# Side-chain replacements in a minibinder against a carboxymuconolactone decarboxylase family protein

How can a binder cover exposed hydrophobic side chains while satisfying the backbone groups and charges among them? This site presents a largely nonpolar loop, flanked by helices that mix aromatic, acidic and basic residues. It belongs to a carboxymuconolactone decarboxylase family protein from unclassified Methanomassiliicoccales.

Target sequence: MGEERDGEKAKEVEERLRRIEEAYGIVPFISRMISEEEDLFIGHSDFSRSLMLEPRHLDLKTLELAAIAAGSALGAEYCLDIHLRQASKHGASDGEIFEAIMAGSYMAMANGQARALRRFKDFRDSKK

Starting minibinder, 77 residues: GRFSGIDLRRYTLDEIADILQRAAEEGTEAEAERLLMQFDSLVFLSIEDFGPEELKQAYRDATDAFFALRRARRAAQ

Computed backbone of the complex, before any changes:
Amino acid sequence: MGEERDGEKAKEVEERLRRIEEAYGIVPFISRMISEEEDLFIGHSDFSRSLMLEPRHLDLKTLELAAIAAGSALGAEYCLDIHLRQASKHGASDGEIFEAIMAGSYMAMANGQARALRRFKDFRDSKK
Amino acid sequence: GRFSGIDLRRYTLDEIADILQRAAEEGTEAEAERLLMQFDSLVFLSIEDFGPEELKQAYRDATDAFFALRRARRAAQ
Repeated sequence: MGEERDGEKAKEVEERLRRIEEAYGIVPFISRMISEEEDLFIGHSDFSRSLMLEPRHLDLKTLELAAIAAGSALGAEYCLDIHLRQASKHGASDGEIFEAIMAGSYMAMANGQARALRRFKDFRDSKK
Repeated sequence: GRFSGIDLRRYTLDEIADILQRAAEEGTEAEAERLLMQFDSLVFLSIEDFGPEELKQAYRDATDAFFALRRARRAAQ
């Protein structure tokens, strides 16, 4: 059985929410939703912090531009709003952000083309 | 529902605070959640880290109220 007292897990969660608020200005709604599962949130927030706030190889600007590209490909408007603000905060220019959006959108288009063209090739080959 | 289809961008901050409070008290949990996610996006688009404290405080108040009600409902089950 773990060493869990009523207040100890709550304090750990509260501390992580505070760090998130410091990094983003508010606690994103999704972080609050996840925090209702205290053990999952502790692990999730440690991973998210290591990945998105303390990268070891990319600088924060570049990491946020990568997130924007991924969000553009997925059509994830909520996530895009967060990362647009963070990219700008870390010095990304409007032009850099525009190119990240376009790069992500391009990959989504290319994926659709590749998938459809493979089906078309199979269709054409089946007519033989 | 009564709180479906609301676009918070059309309202003042005071009106947004009222809408969110009423949605938390009178709407479904899903309706309140959707509005709070919408407001979250507005805050990110409208505020730098040191932006208007009034907007951040309104967001914090609304989310605290939502999660307090959610916590109370779960404890009653």

Every structure and effect described here is computationally predicted, and no binding has been measured. Each step makes one replacement in the parent, the best binder design so far.

## F44E

What happens when glutamate replaces a phenylalanine in the binder's helix 2?

F44E is expected to be a weaker binder. In the parent, F44 lies against target Y24, I26, P28, I82 and R85, whereas the variant cannot be placed reliably. A carboxylate probably suits this mostly nonpolar patch poorly, and F44 stays.

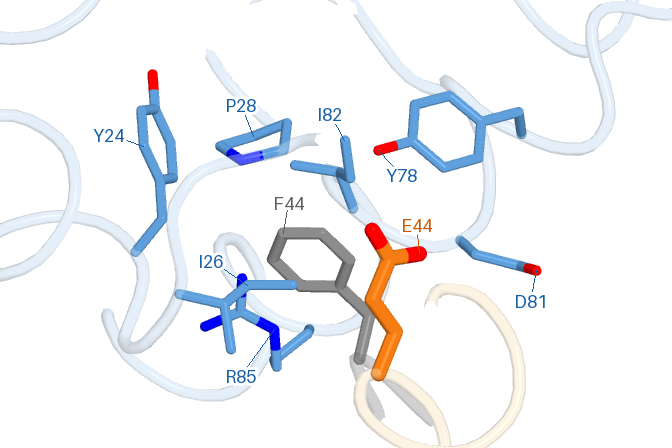
F44E, with the old side chain gray, the new one orange, and target residues including Y24, I26 and I82 blue. These views use one predicted model apiece and draw its polar contacts as dashes; the discussion ignores those that don't recur across predictions.

## F66W

How does a larger aromatic ring fare at position 66 in helix 4?

Computed binding goes down with F66W, so the parent stands. F66 touches target F29, but the tryptophan variant has no dependable bound arrangement. The larger ring may be hard to accommodate.

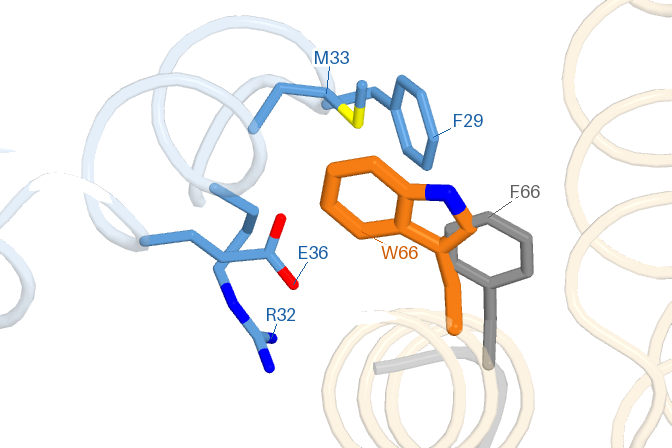
F66W superimposed on the parent's pose, beside target F29, R32, M33 and E36.

## D49L

What follows from exchanging an aspartate in helix 3 for leucine?

The predicted effect of D49L is negative, and it is dropped. D49 only grazes target R85, and the variant's placement is uncertain, so contacts explain little. This position may prefer a side chain comfortable in water.

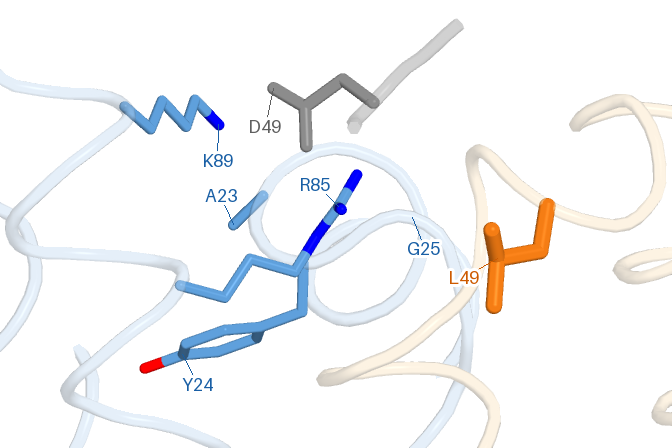
D49L laid onto the parent's pose, near target Y24, R85 and K89.

## D40Q

Does it matter if aspartate 40 in helix 2 becomes a longer, neutral amide?

With D40Q, the modelled interface improves. D40 packs against target F29 and Y78, hydrogen bonding to Y78 and the F29 backbone. Q40 keeps only the backbone bond and picks up target P28, which binder F44 relinquishes. Glutamine plausibly supplies that bond without the cost of burying a charge. This design becomes the parent.

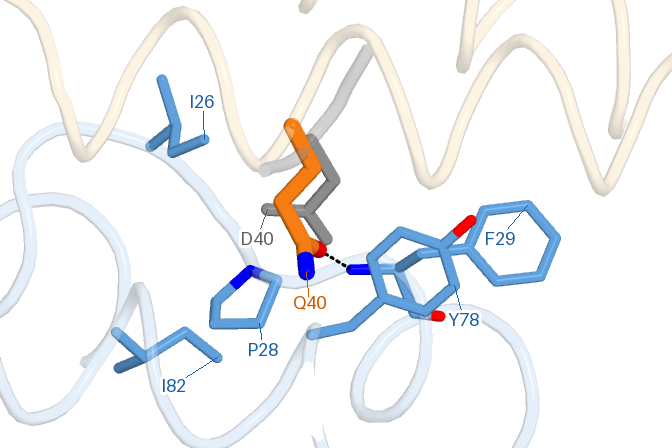
D40Q among target P28, F29 and Y78.

## L36V

What does shortening leucine 36 in helix 2 to valine do?

L36V leaves computed binding about level and is not kept. Either side chain reaches target F29, suggesting some latitude in size, although binder Q40 loses touch with target P28.

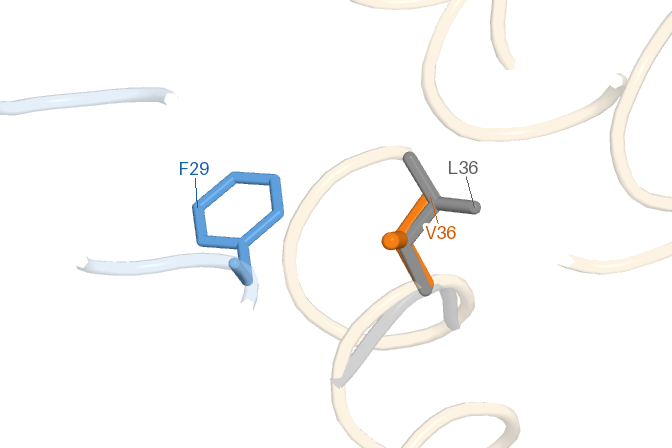
L36V next to target F29.

## L45F

How does the design respond to phenylalanine at position 45 in helix 2?

The predicted effect of L45F is neutral. The ring retains leucine's contact with target D81 and adds L84, while binder Q40 loses target P28. These changes may offset each other, and L45 remains.

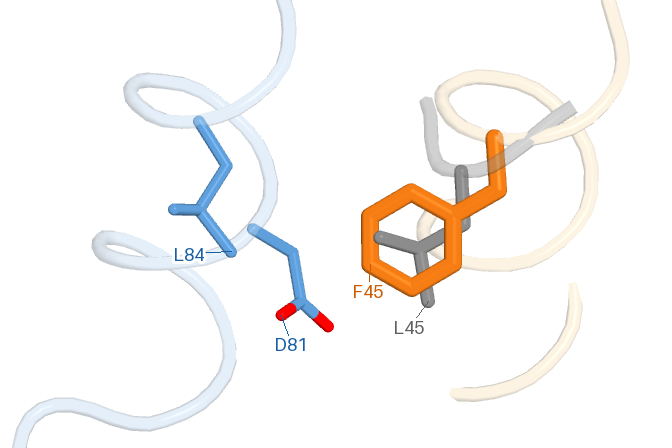
L45F with target D81 and L84.

## D49F

What if aspartate 49 in helix 3 becomes aromatic?

D49F is expected to reduce affinity sharply and is discarded. D49 has no persistent target contact in this parent, and the variant yields no trustworthy complex. No lost D49 contact accounts for this, but the result echoes leucine: hydrophobic groups seem unwelcome here.

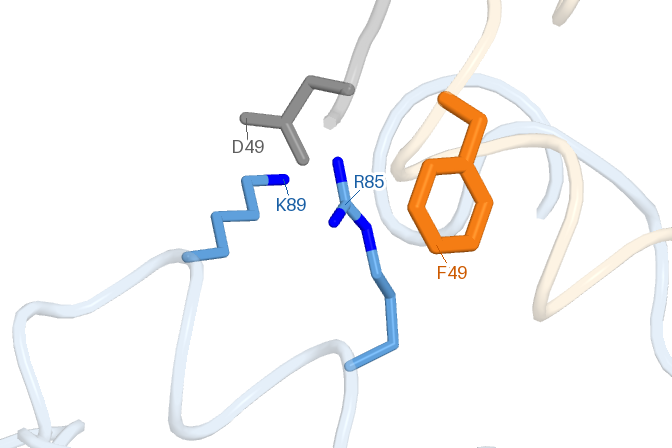
D49F overlaid on the parent's pose, with target R85 and K89.

## D49K

And if lysine reverses the charge at that position?

Computed binding is essentially unchanged by D49K, so D49 is retained. Neither residue engages the target steadily. Taken with leucine and phenylalanine, this suggests that being hydrophilic matters more here than the sign of the charge.

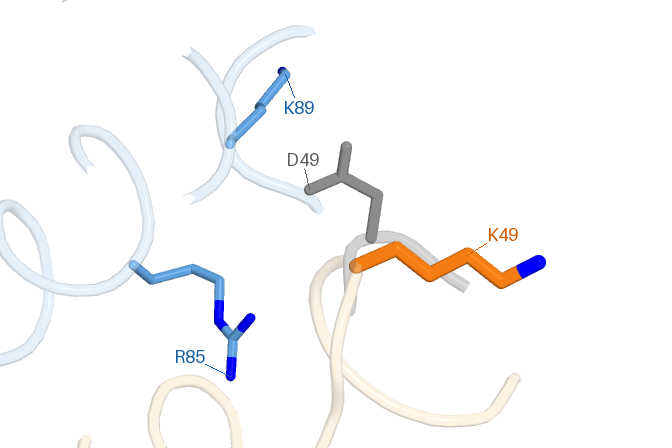
D49K near target R85 and K89.

## S46Y

What comes of replacing a serine in a binder loop with tyrosine?

The modelled interface is about as good with S46Y as without it, and the parent stands. Neither side chain makes lasting contact with the target, which probably explains the indifference. Elsewhere, binder R70 stops packing against target E36.

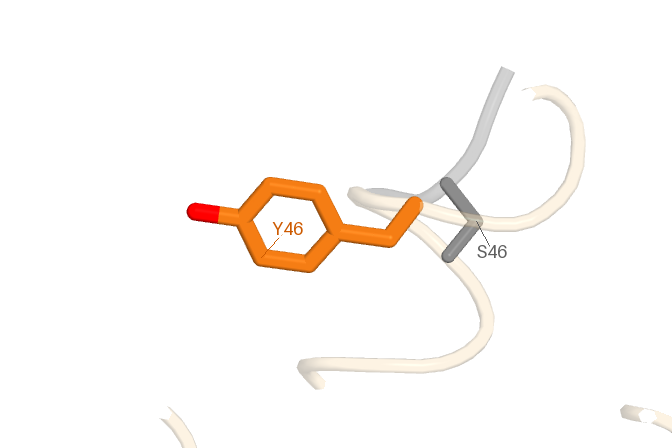
S46Y, with no target residue close enough to draw.

## T63E

How does glutamate compare with threonine at position 63 in helix 4?

T63E is expected to leave affinity much the same. T63 hydrogen bonds to target R32, while E63 packs against R32, forms a salt bridge with it and bonds to the target F29 backbone. However, binder Y59 loses its bonds to the backbone of target V27 and F29. One polar network apparently substitutes for another, and T63 stays.

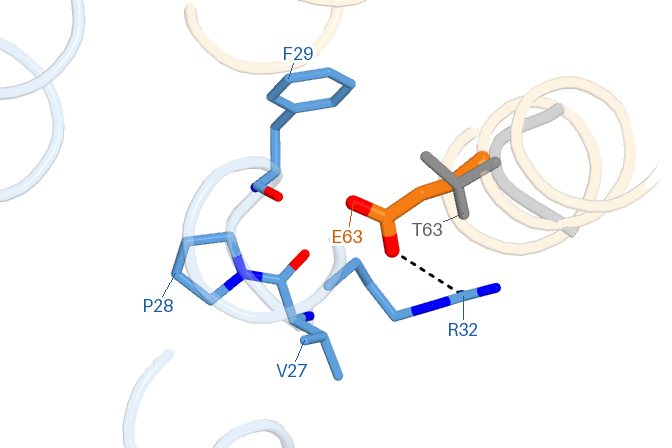
T63E beside target V27, P28, F29 and R32.

## Q40I

What results when isoleucine takes the place of glutamine 40 in helix 2?

The modelled interface deteriorates greatly with Q40I, so glutamine is kept. Q40 touches target P28 and bonds to the F29 backbone; the variant has no reliable placement. Unlike aspartate and glutamine, isoleucine has no side-chain group for that bond, and its branching may also fit badly.

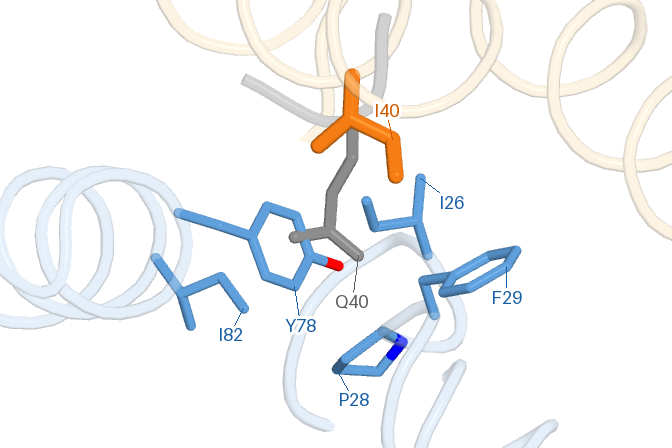
Q40I superimposed on the parent's pose, among target P28, F29 and Y78.

## Y59H

What does histidine do in place of tyrosine 59 in helix 4?

Y59H is expected to reduce affinity and is not adopted. Both rings rest against target I26, but histidine lacks tyrosine's hydrogen bonds to the V27 and F29 backbone, probably because its reach is shorter. Binder T63 also trades its bond to target R32 for packing, and binder R70 loses packing against target E36.

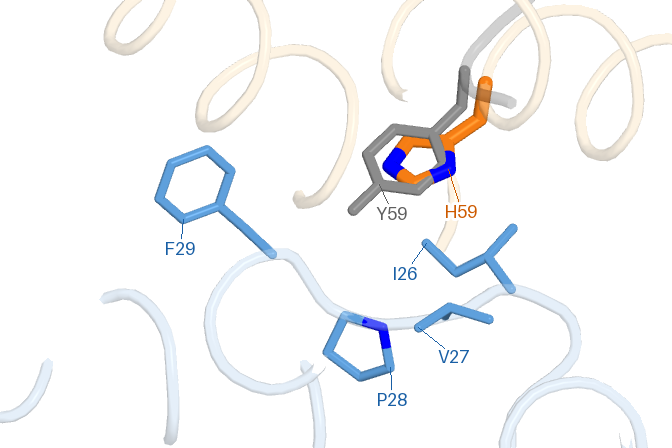
Y59H alongside target I26, V27, P28 and F29.

## I47M

How does a flexible methionine fare at position 47 in helix 3?

Computed binding holds roughly steady with I47M. Isoleucine only brushes target R85, whereas methionine packs against both G25 and R85. The extra contact brings no evident benefit, so the parent is unchanged.

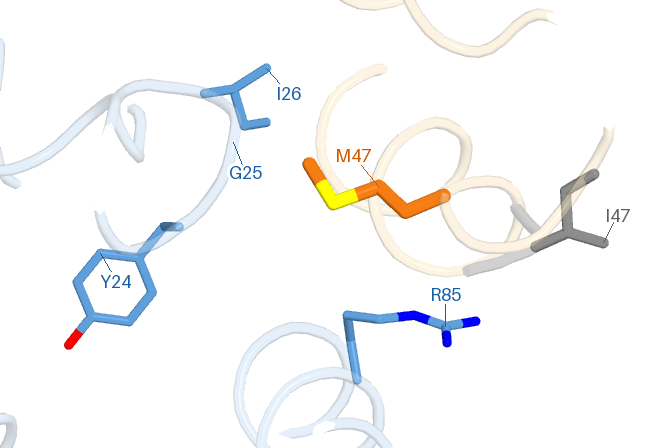
I47M with target G25 and R85.

## V43Y

What happens when valine 43 in helix 2 grows into tyrosine?

V43Y is expected to be a stronger binder and becomes the parent. Tyrosine preserves valine's contact with target I26 and adds G25, plus a backbone hydrogen bond to target R85. Broader coverage of the target loop may outweigh the packing lost between binder R70 and target M33.

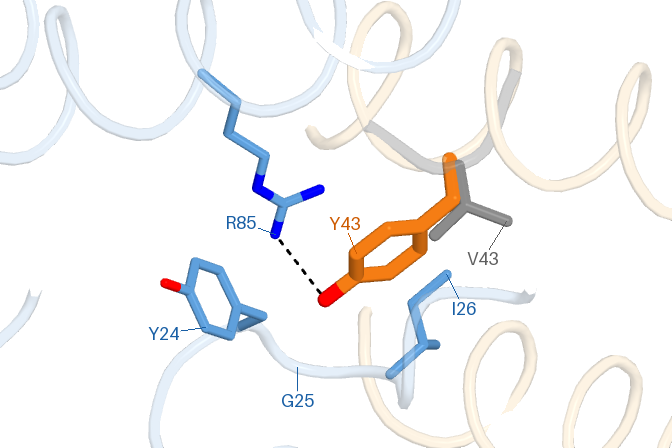
V43Y against target Y24, G25, I26 and R85.

## I47L

Does swapping isoleucine 47 in helix 3 for its isomer leucine make a difference?

The predicted effect of I47L is negligible, and it is set aside. In this parent I47 leans on target R85, while leucine finds no regular partner. That packing therefore seems to contribute little.

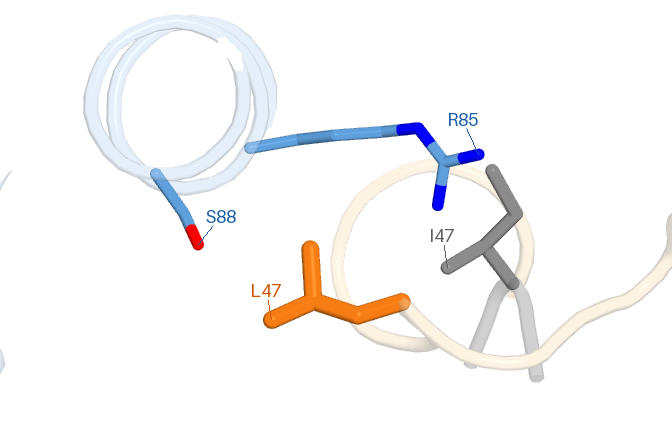
I47L near target R85 and S88.

## I47T

What about the smaller, polar threonine at the same position?

Computed binding goes up with I47T, which is carried forward. Threonine contacts target R85 as isoleucine does, and binder K56 loses target G25, so the contacts do not explain the gain. Since methionine and leucine bring no benefit, reducing hydrophobic surface here may be what helps.

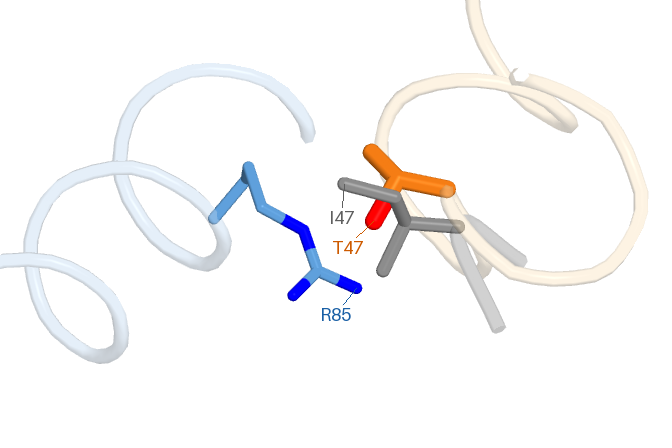
I47T beside target R85.

## The resulting design and what the target wants

The best design combines D40Q, V43Y and I47T. It has a confidently modelled interface and is expected to be a much stronger binder than the starting design.

Final sequence: GRFSGIDLRRYTLDEIADILQRAAEEGTEAEAERLLMQFQSLYFLSTEDFGPEELKQAYRDATDAFFALRRARRAAQ

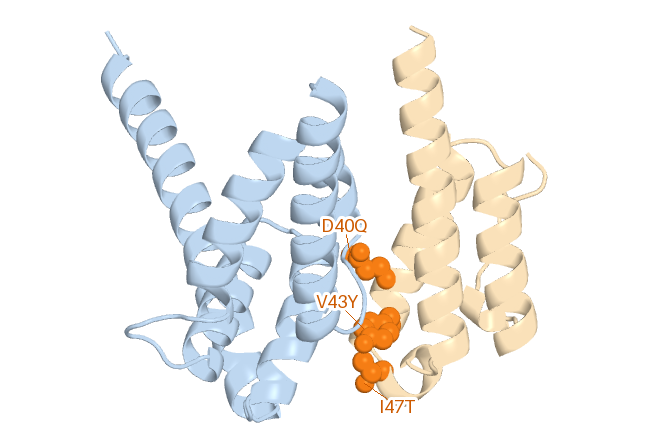
The whole final complex, with the target pale blue, the binder pale orange and side chains that differ from the start as orange spheres.

The predictions favor aromatic coverage of the target loop around I26, supplied by binder Y43, F44 and Y59. They also favor polar groups that reach the target backbone: in the final model, binder Q40 bonds to F29, Y59 to V27 and Y43 to Y24. Beside target R85, threonine is the preferred residue among those tried at binder position 47.

Binder E33, L36, M37, F66 and F67 surround target F29. Salt bridges join binder R60 to target E21, binder D64 to target R32, and binder R70 and R74 to target E36, though no step tests their worth directly.

In the binder, the predictions argue against glutamate at 44, isoleucine at 40, histidine at 59, tryptophan at 66 and hydrophobic residues at 49, where either charge is tolerated. Added contacts alone, as with L45F, I47M and T63E, are not enough to raise computed binding.